How does an antibody grip a mostly helical surface where small, polar threonines lie among charged side chains and a little hydrophobic surface? Covering polar groups strips away their water, so a binder has to offer something in return. That is the problem posed by this site on a BlaI/MecI/CopY family transcriptional regulator from Gemmataceae.

The target sequence is: MADNRPDLSDTERDVLKALWEHGPCPVRKLLEVFQDQGRLWAYTTLQTLLTRLTGKGYARSEKSGTALNYEATLSKEEFLQDRLTALADDVCDGTSSPLMLALVEGGKLSAQEIEQLRAMLDHLEEEGKKPQKGDR

The starting antibody Fv is: VH: EVQLQESGPGLVKPSQSLSLTCTVTGYSITSPAFWNWLRQLPGNKLEWMGYINYKGQTFYNPSLKRRISITRDTSKNQFFLQLNSVTTEDTATYYCARTLSYDTFAFGYWGQGTSVTVSS VL: DIQMTQTTSSLSASLGDRVTISCRASQDIDKYLNWYQQKPDGTVKLLIYYTSKLQSGVPSRFSGSGSGTDYSLTISNLDQDDIATYFCQQDFGLPWTFGGGTKLEIK

Folding the sequences together gives this model.
């Protein structure tokens, strides 16, 4: 993988979210998902969006029987890490603390999210007391 | 650097088939991009006709279904248009074009165009 | 099919002027809108893709904007070389479709 993956349009992001929730699946299934949300796209519109996601490195396809099944290449968590790293590189000179402080100061965290963050920080503190492990 | 050039007969009789060749230099047609045929009908009407992509997959404009075929010869770095059962309404300037990339579908590279008249 | 409409078919302007060419899509195309220039000899080149991204080699006096269904091309400081017909085109969904074109004349 090069430096950073390309940015997504709003509609491409919506399709990627559907892949996290419903993938791997064929185009017809995704079309039904969007139809249920009130989006009346042609089949070929969704195919075009999936082709873009695949070229940008966010989706891949595999033929199963007579149809292509699509799935995301990154989990939601991996995507968030990738996008935050790119943002930090672009506007924060590669440091992530300004992004974390902006989130905290912006008041966008629920009480449950604050508890999750606290637990994650506690876990990271415990990891720092051990020799570093290889990445998975 | 990338160049596309259309070639083929400029006059075709009604009910016959129109066959055109796009010769590509400076880029392999098996490298990631989409290879398109377009035409400009009278009144400045530009119409996308279809593509063959770098994997050899095709998609055709439904307005031309059953009449159009797009194929390629990778050894000659060429791709082809065949339009069957032509009428005078198929008189147009025909273009071949390449997308900017395999995921950016704007037509970044165009041939010069070739005029085709369908007449008795 | 997504219909693309350029209601102005012909436009006259003077050298040095700023002109704006409009394009409307029949549905939201999420900024997947491209602009092409066709010279009188029939040659075609890409000017702008994805609403506002300038193609390599195109002067910065060309710019694009828009969202949803409404898009525009702006040409600043008109030059004699800008005599052409300008087409919008959507690549949001197949089949890809073009507007009817706007012919620019300089007088």
């Amino acid at each position: 993988m090069a430096d950073n993956r390309p940015d997504l349009s709003d509609t491409e992001r919506d399709v990627l979210k559907a892949l996290w929730e419903h993938g791997p699946c064929p185009v017809r299934k995704l079309l039904e998902v969007f139809q249920d949300q009130g989006r009346l796209w042609a089949y070929t519109t969704l195919q075009t969006l999936l082709t873009r996601l695949t070229g940008k490195g966010y989706a891949r396809s595999e033929k199963s029987g007579t149809a292509l099944n699509y799935e995301a290449t990154l989990s939601k968590e991996e995507f968030l890490q990738d996008r935050l790293t790119a943002l930090a590189d672009d506007v924060c000179d590669g440091t992530s603390s300004p992004l974390m402080l902006a989130l905290v100061e912006g008041g966008k965290l629920s009480a449950q999210e604050i508890e999750q963050l606290r637990a994650m920080l506690d876990h990271l503190e415990e990891e720092g007391k051990k020799p570093q492990k290889g990445d998975r | 650097e990338v160049q596309l050039q259309e070639s083929g007969p400029g006059l075709v009789k009604p009910s016959q088939s129109l066959s055109l060749t796009c010769t590509v230099t400076g880029y392999s047609i098996t490298s990631p991009a989409f290879w398109n045929w377009l035409r400009q009908l009278p009144g400045n009407k530009l119409e996308w006709m279809g593509y063959i992509n770098y994997k050899g997959q095709t998609f055709y404009n439904p307005s031309l279904k059953r009449r159009i075929s797009i194929t390629r010869d990778t050894s000659k770095n060429q791709f082809f248009l065949q339009l069957n059962s032509v009428t005078t309404e198929d008189t147009a300037t025909y273009y071949c074009a390449r997308t900017l990339s395999y995921d950016t579908f704007a037509f970044g590279y165009w041939g010069q165009g070739t005029s085709v008249t369908v007449s008795s | 099919d997504i219909q693309m409409t350029q209601t102005t078919s012909s436009l006259s302007a003077s050298l040095g002027d700023r002109v704006t060419i409009s394009c409307r899509a029949s549905q939201d195309i999420d900024k997947y809108l491209n602009w092409y220039q066709q010279k009188p000899d029939g040659t075609v080149k890409l000017l702008i893709y994805y609403t506002s991204k300038l193609q390599s080699g195109v002067p910065s006096r060309f710019s694009g904007s828009g969202s949803g269904t409404d898009y525009s091309l702006t040409i600043s400081n008109l030059d004699q070389d800008d005599i052409a017909t300008y087409f919008c085109q959507q690549d949001f969904g197949l089949p890809w479709t073009f507007g009817g074109g706007t012919k620019l004349e300089i007088k």

Every structure and every verdict on binding here comes from computation, not measurement. Antibody residues are marked heavy or light and numbered sequentially along each chain. Each design is compared with the best so far, called the reference.

The first design pairs heavy K55G in CDR-H2 with light G93Q in CDR-L3. Heavy Lys55 has no lasting contact, while light Gly93 only grazes target Thr44, Thr45 and Thr48. Where should this design rank against the start?

It is predicted to rank higher, and becomes the reference. Heavy Gly55 makes no steady contact, but light Gln93 hydrogen-bonds to target Thr45. Light Tyr50 also gains contact with target Ser9, while light Leu94 loses its backbone hydrogen bond to target Thr44. The glutamine's reach may help, though neither edit is tested alone.

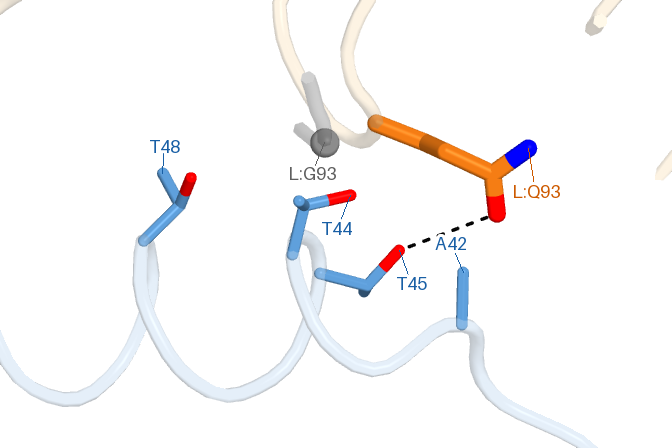
Light G93Q, with the old residue in gray, the new in orange, and target Ala42, Thr44, Thr45 and Thr48 in blue. Each close-up shows one of several predicted models, with close polar atoms joined by dashes; a bond that most other predictions lack is treated as absent in the text.

Light Y32E replaces a CDR-L1 tyrosine that hydrogen-bonds to target Ser9 and Glu12 and rests against Leu49 and Arg52. Does this edit impair binding?

Yes, predicted binding is far worse, and the reference stands. No reliable bound structure emerges. Glutamate probably both sacrifices the ring's packing and brings a repelling charge toward target Glu12.

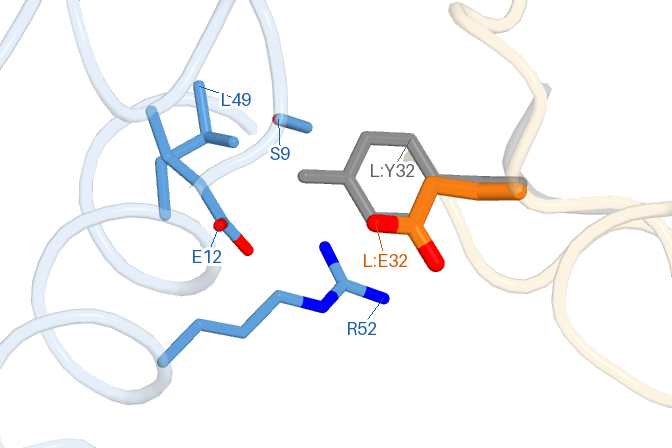
Light Y32E laid onto the reference pose, beside target Ser9, Glu12, Leu49 and Arg52.

Heavy F59N and F105D come together. Heavy Phe59 in CDR-H2 touches target Thr44, and heavy Phe105 in CDR-H3 covers target Thr48, Thr51 and Arg52. How does this design bind compared with the reference?

It is expected to bind much more weakly and is dropped. Its position on the target is uncertain. Small polar side chains probably cannot replace the broad rings, although the blame cannot be divided between the edits.

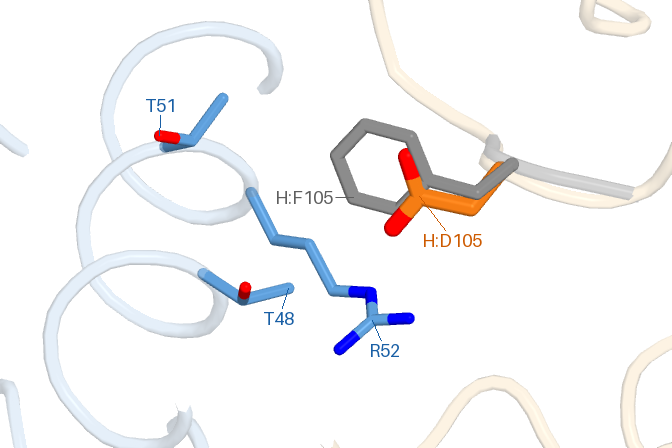
Heavy F105D laid onto the reference pose, beside target Thr48, Thr51 and Arg52.

Light D91Q alters a CDR-L3 aspartate that holds target Arg52 through a salt bridge and a backbone hydrogen bond. How should this design be ranked?

The prediction puts it below the reference, so aspartate stays. Light Gln91 keeps the backbone bond, and heavy Asp103 gains contact with target Thr51, but the salt bridge is gone. The charge pairing itself seems to matter.

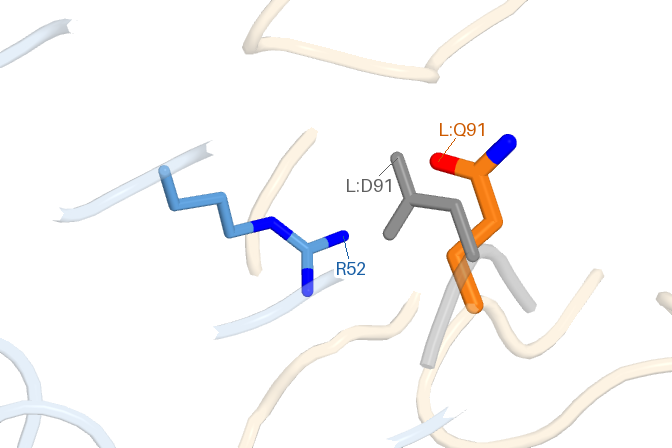
Light D91Q beside target Arg52.

Light D30R and Y32R put arginines into CDR-L1. Light Asp30 hydrogen-bonds to target Thr11 and sits near the like-charged Asp10, while light Tyr32 meets target Ser9, Glu12, Leu49 and Arg52. Do these edits weaken binding?

Yes, severely in the prediction, and neither is kept. No convincing complex forms. Despite the nearby acidic residues, arginines may fit poorly or be repelled by target Arg52, and the tyrosine ring is lost again.

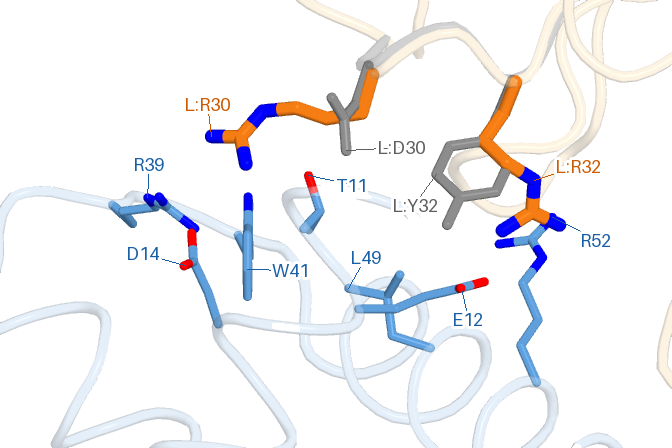
Light D30R and Y32R laid onto the reference pose, among target residues including Thr11, Glu12, Leu49 and Arg52.

Light D91K and F92Y change neighbours in CDR-L3. The aspartate pairs with target Arg52, and the phenylalanine lies against target Trp41 and Thr45. How does binding compare with the reference?

It is computed to be far weaker, with no dependable bound arrangement, and both edits are discarded. Lysine facing arginine is a plausible cause, consistent with the cost of neutralizing light Asp91, but the added hydroxyl could also contribute.

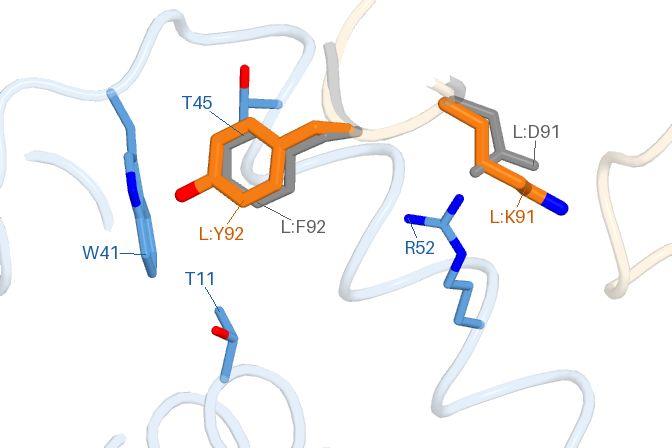
Light D91K and F92Y laid onto the reference pose, beside target Thr11, Trp41, Thr45 and Arg52.

Light Y32F removes just the hydroxyl from the tyrosine that hydrogen-bonds to target Ser9 and Glu12 and touches Leu49 and Arg52. Where does this design rank?

It is predicted to be about level with the reference, which stays. Light Phe32 contacts target Ser9, Glu12 and Arg52 without the hydrogen bonds. Heavy Asp103 gains contact with target Thr51, and light Phe92 with target Thr11. Set beside the charged replacements, this suggests that the ring matters more than its hydroxyl.

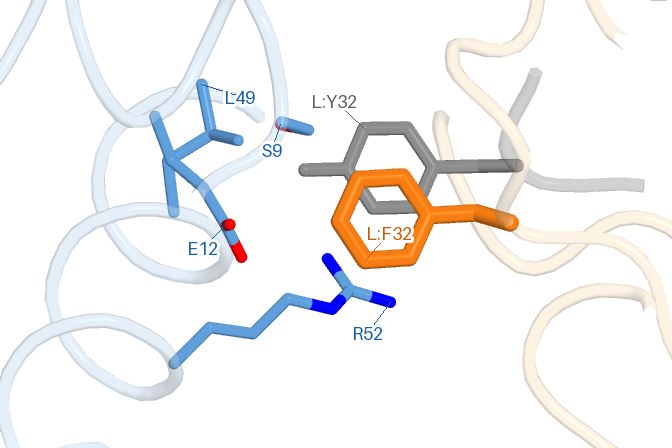
Light Y32F beside target Ser9, Glu12, Leu49 and Arg52.

Heavy F105L puts leucine in place of the ring over target Thr48, Thr51 and Arg52, while light Q93G removes the glutamine bonded to target Thr45. Is binding impaired?

Yes, predicted binding falls sharply, leaving no trustworthy pose, and the reference holds. The starting design docks with light Gly93, so suspicion falls on the leucine, which lacks a flat aromatic face. The paired edits cannot settle that.

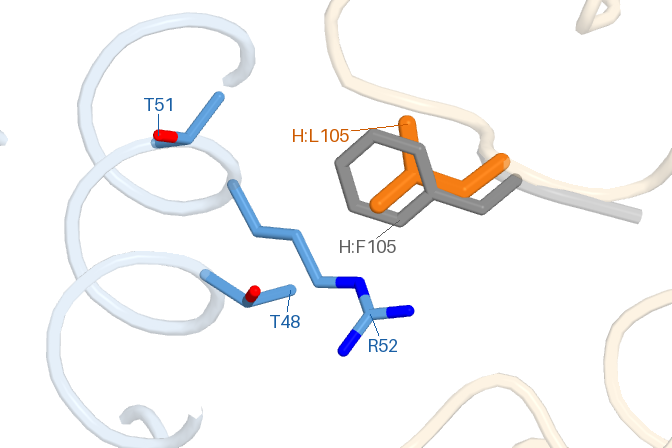
Heavy F105L beside target Thr48, Thr51 and Arg52.

Heavy D103N neutralizes a CDR-H3 aspartate lying against target Gly55. How does this design bind relative to the reference?

It is modelled as binding more weakly and is set aside. Asparagine still touches target Gly55, so the contacts do not explain the result. A longer-range attraction to target Arg52 or Lys56 may be lost.

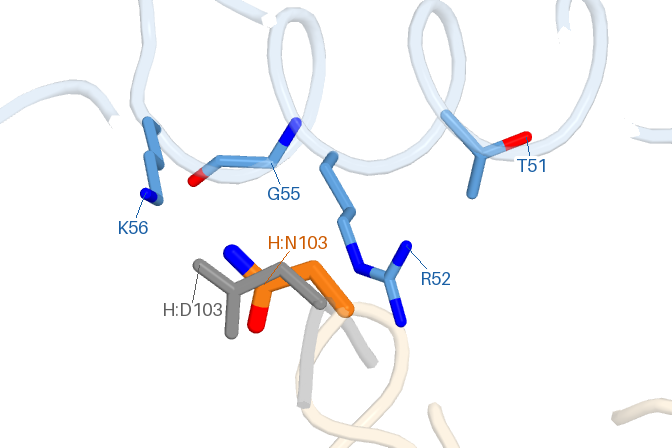
Heavy D103N beside target Thr51, Arg52, Gly55 and Lys56.

Heavy S101P and T104Y change CDR-H3 residues that have no consistent contact with the target. How should this design be ranked?

It comes above the reference in predicted binding, and both edits carry forward. Heavy Tyr104 now lies against target Thr51 and Gly55, where glycine's lack of a side chain may leave room for a ring. Heavy Pro101 makes no steady contact but could stiffen the loop. Either or both may be responsible.

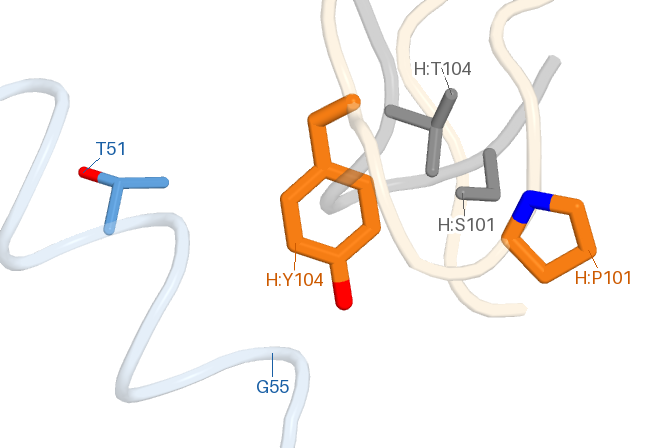
Heavy S101P and T104Y with target Thr51 and Gly55.

Heavy F105D now accompanies light D30F. The original phenylalanine covers target Thr48, Thr51 and Arg52, and the original aspartate hydrogen-bonds to target Thr11. Does this combination impair binding?

Yes, the computed loss is large, and the reference remains. No credible complex is available to inspect. Both designs containing heavy Asp105 fare badly, which hints that this patch prefers a ring, though each carries another edit.

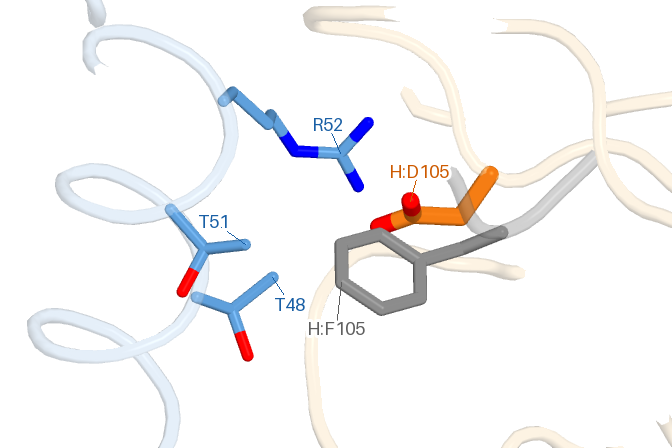
Heavy F105D laid onto the reference pose, near target Thr48, Thr51 and Arg52.

Light W96M swaps a CDR-L3 tryptophan touching target Thr48 for a slimmer, flexible methionine. How does this design's binding compare?

It is predicted to bind more tightly and becomes the reference. Light Met96 has no steady target contact itself. However, light Phe92 gains a backbone hydrogen bond to target Thr48 and contact with Leu49, and light Leu94 regains its backbone bond to target Thr44. Removing bulk probably lets the loop settle against the helix.

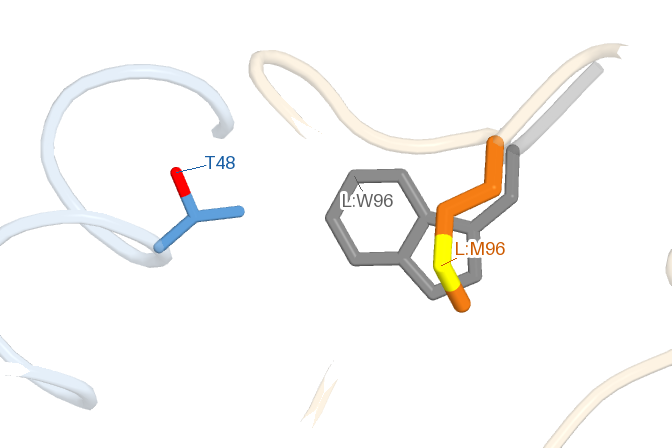
Light W96M with target Thr48.

Heavy F34D changes a CDR-H1 ring touching target Thr51, and heavy Y104F takes the hydroxyl from the ring over target Thr51 and Gly55. Where should this pair rank?

The prediction places it far below the reference, and it is not kept. Neither new residue holds a steady contact, and light Phe92 loses touch with target Leu49. Uncovering target Thr51 may loosen the wider interface, but each edit's share is unknown.

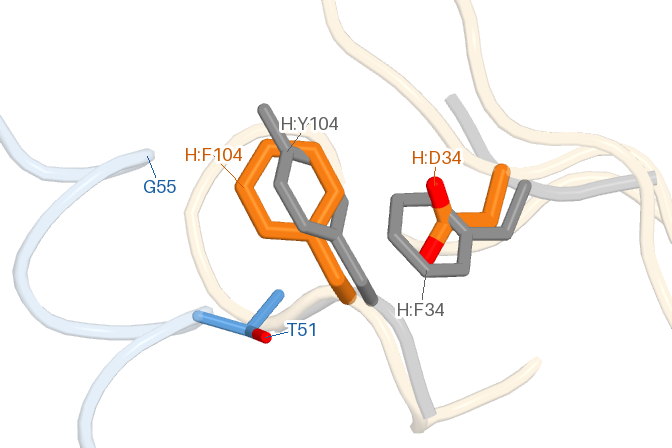
Heavy F34D and Y104F with target Thr51 and Gly55.

Heavy F105Y adds a hydroxyl to the ring over target Thr48, Thr51 and Arg52. Does it impair binding?

No, predicted binding is about the same, and the reference is retained. Tyrosine preserves those contacts and adds a hydrogen bond to target Thr51. That bond may only repay the cost of taking the hydroxyl out of water.

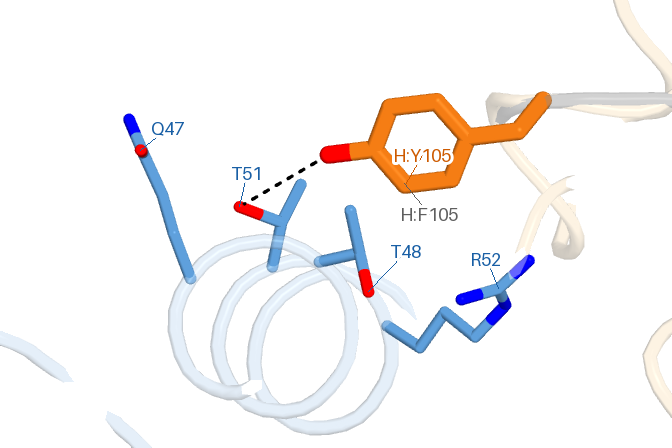
Heavy F105Y beside target Gln47, Thr48, Thr51 and Arg52.

The best design overall carries heavy K55G, S101P and T104Y with light G93Q and W96M. Its interface is modelled with confidence, and its predicted binding is far better than that of the start.

Its sequence is: VH: EVQLQESGPGLVKPSQSLSLTCTVTGYSITSPAFWNWLRQLPGNKLEWMGYINYGGQTFYNPSLKRRISITRDTSKNQFFLQLNSVTTEDTATYYCARTLPYDYFAFGYWGQGTSVTVSS VL: DIQMTQTTSSLSASLGDRVTISCRASQDIDKYLNWYQQKPDGTVKLLIYYTSKLQSGVPSRFSGSGSGTDYSLTISNLDQDDIATYFCQQDFQLPMTFGGGTKLEIK

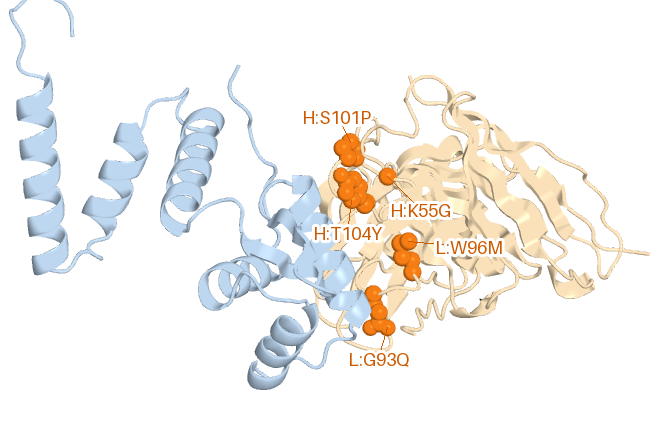
The final complex, with the target in pale blue, the antibody in pale orange and side chains that differ from the start as orange spheres.

What, then, does this target want? The predictions favor aromatic cover over target Thr48, Thr51, Arg52 and Gly55, supplied by heavy Phe34, Tyr104 and Phe105, and another ring at light position 32 near target Ser9 and Glu12. Phenylalanine and tyrosine serve about equally at heavy 105 and light 32. Negative charge is favored at light Asp91 and heavy Asp103, both of which form salt bridges with target Arg52 in the final model.

Along target Trp41 to Leu49, the favored CDR-L3 offers a ring at light Phe92, a hydrogen-bonding side chain at light Gln93 and backbone bonds to the threonines, with methionine preferred over tryptophan at light 96. The predictions argue against neutralizing the aspartates around target Arg52 or trading the interface rings for charged residues, and they do not reward every added hydrogen bond.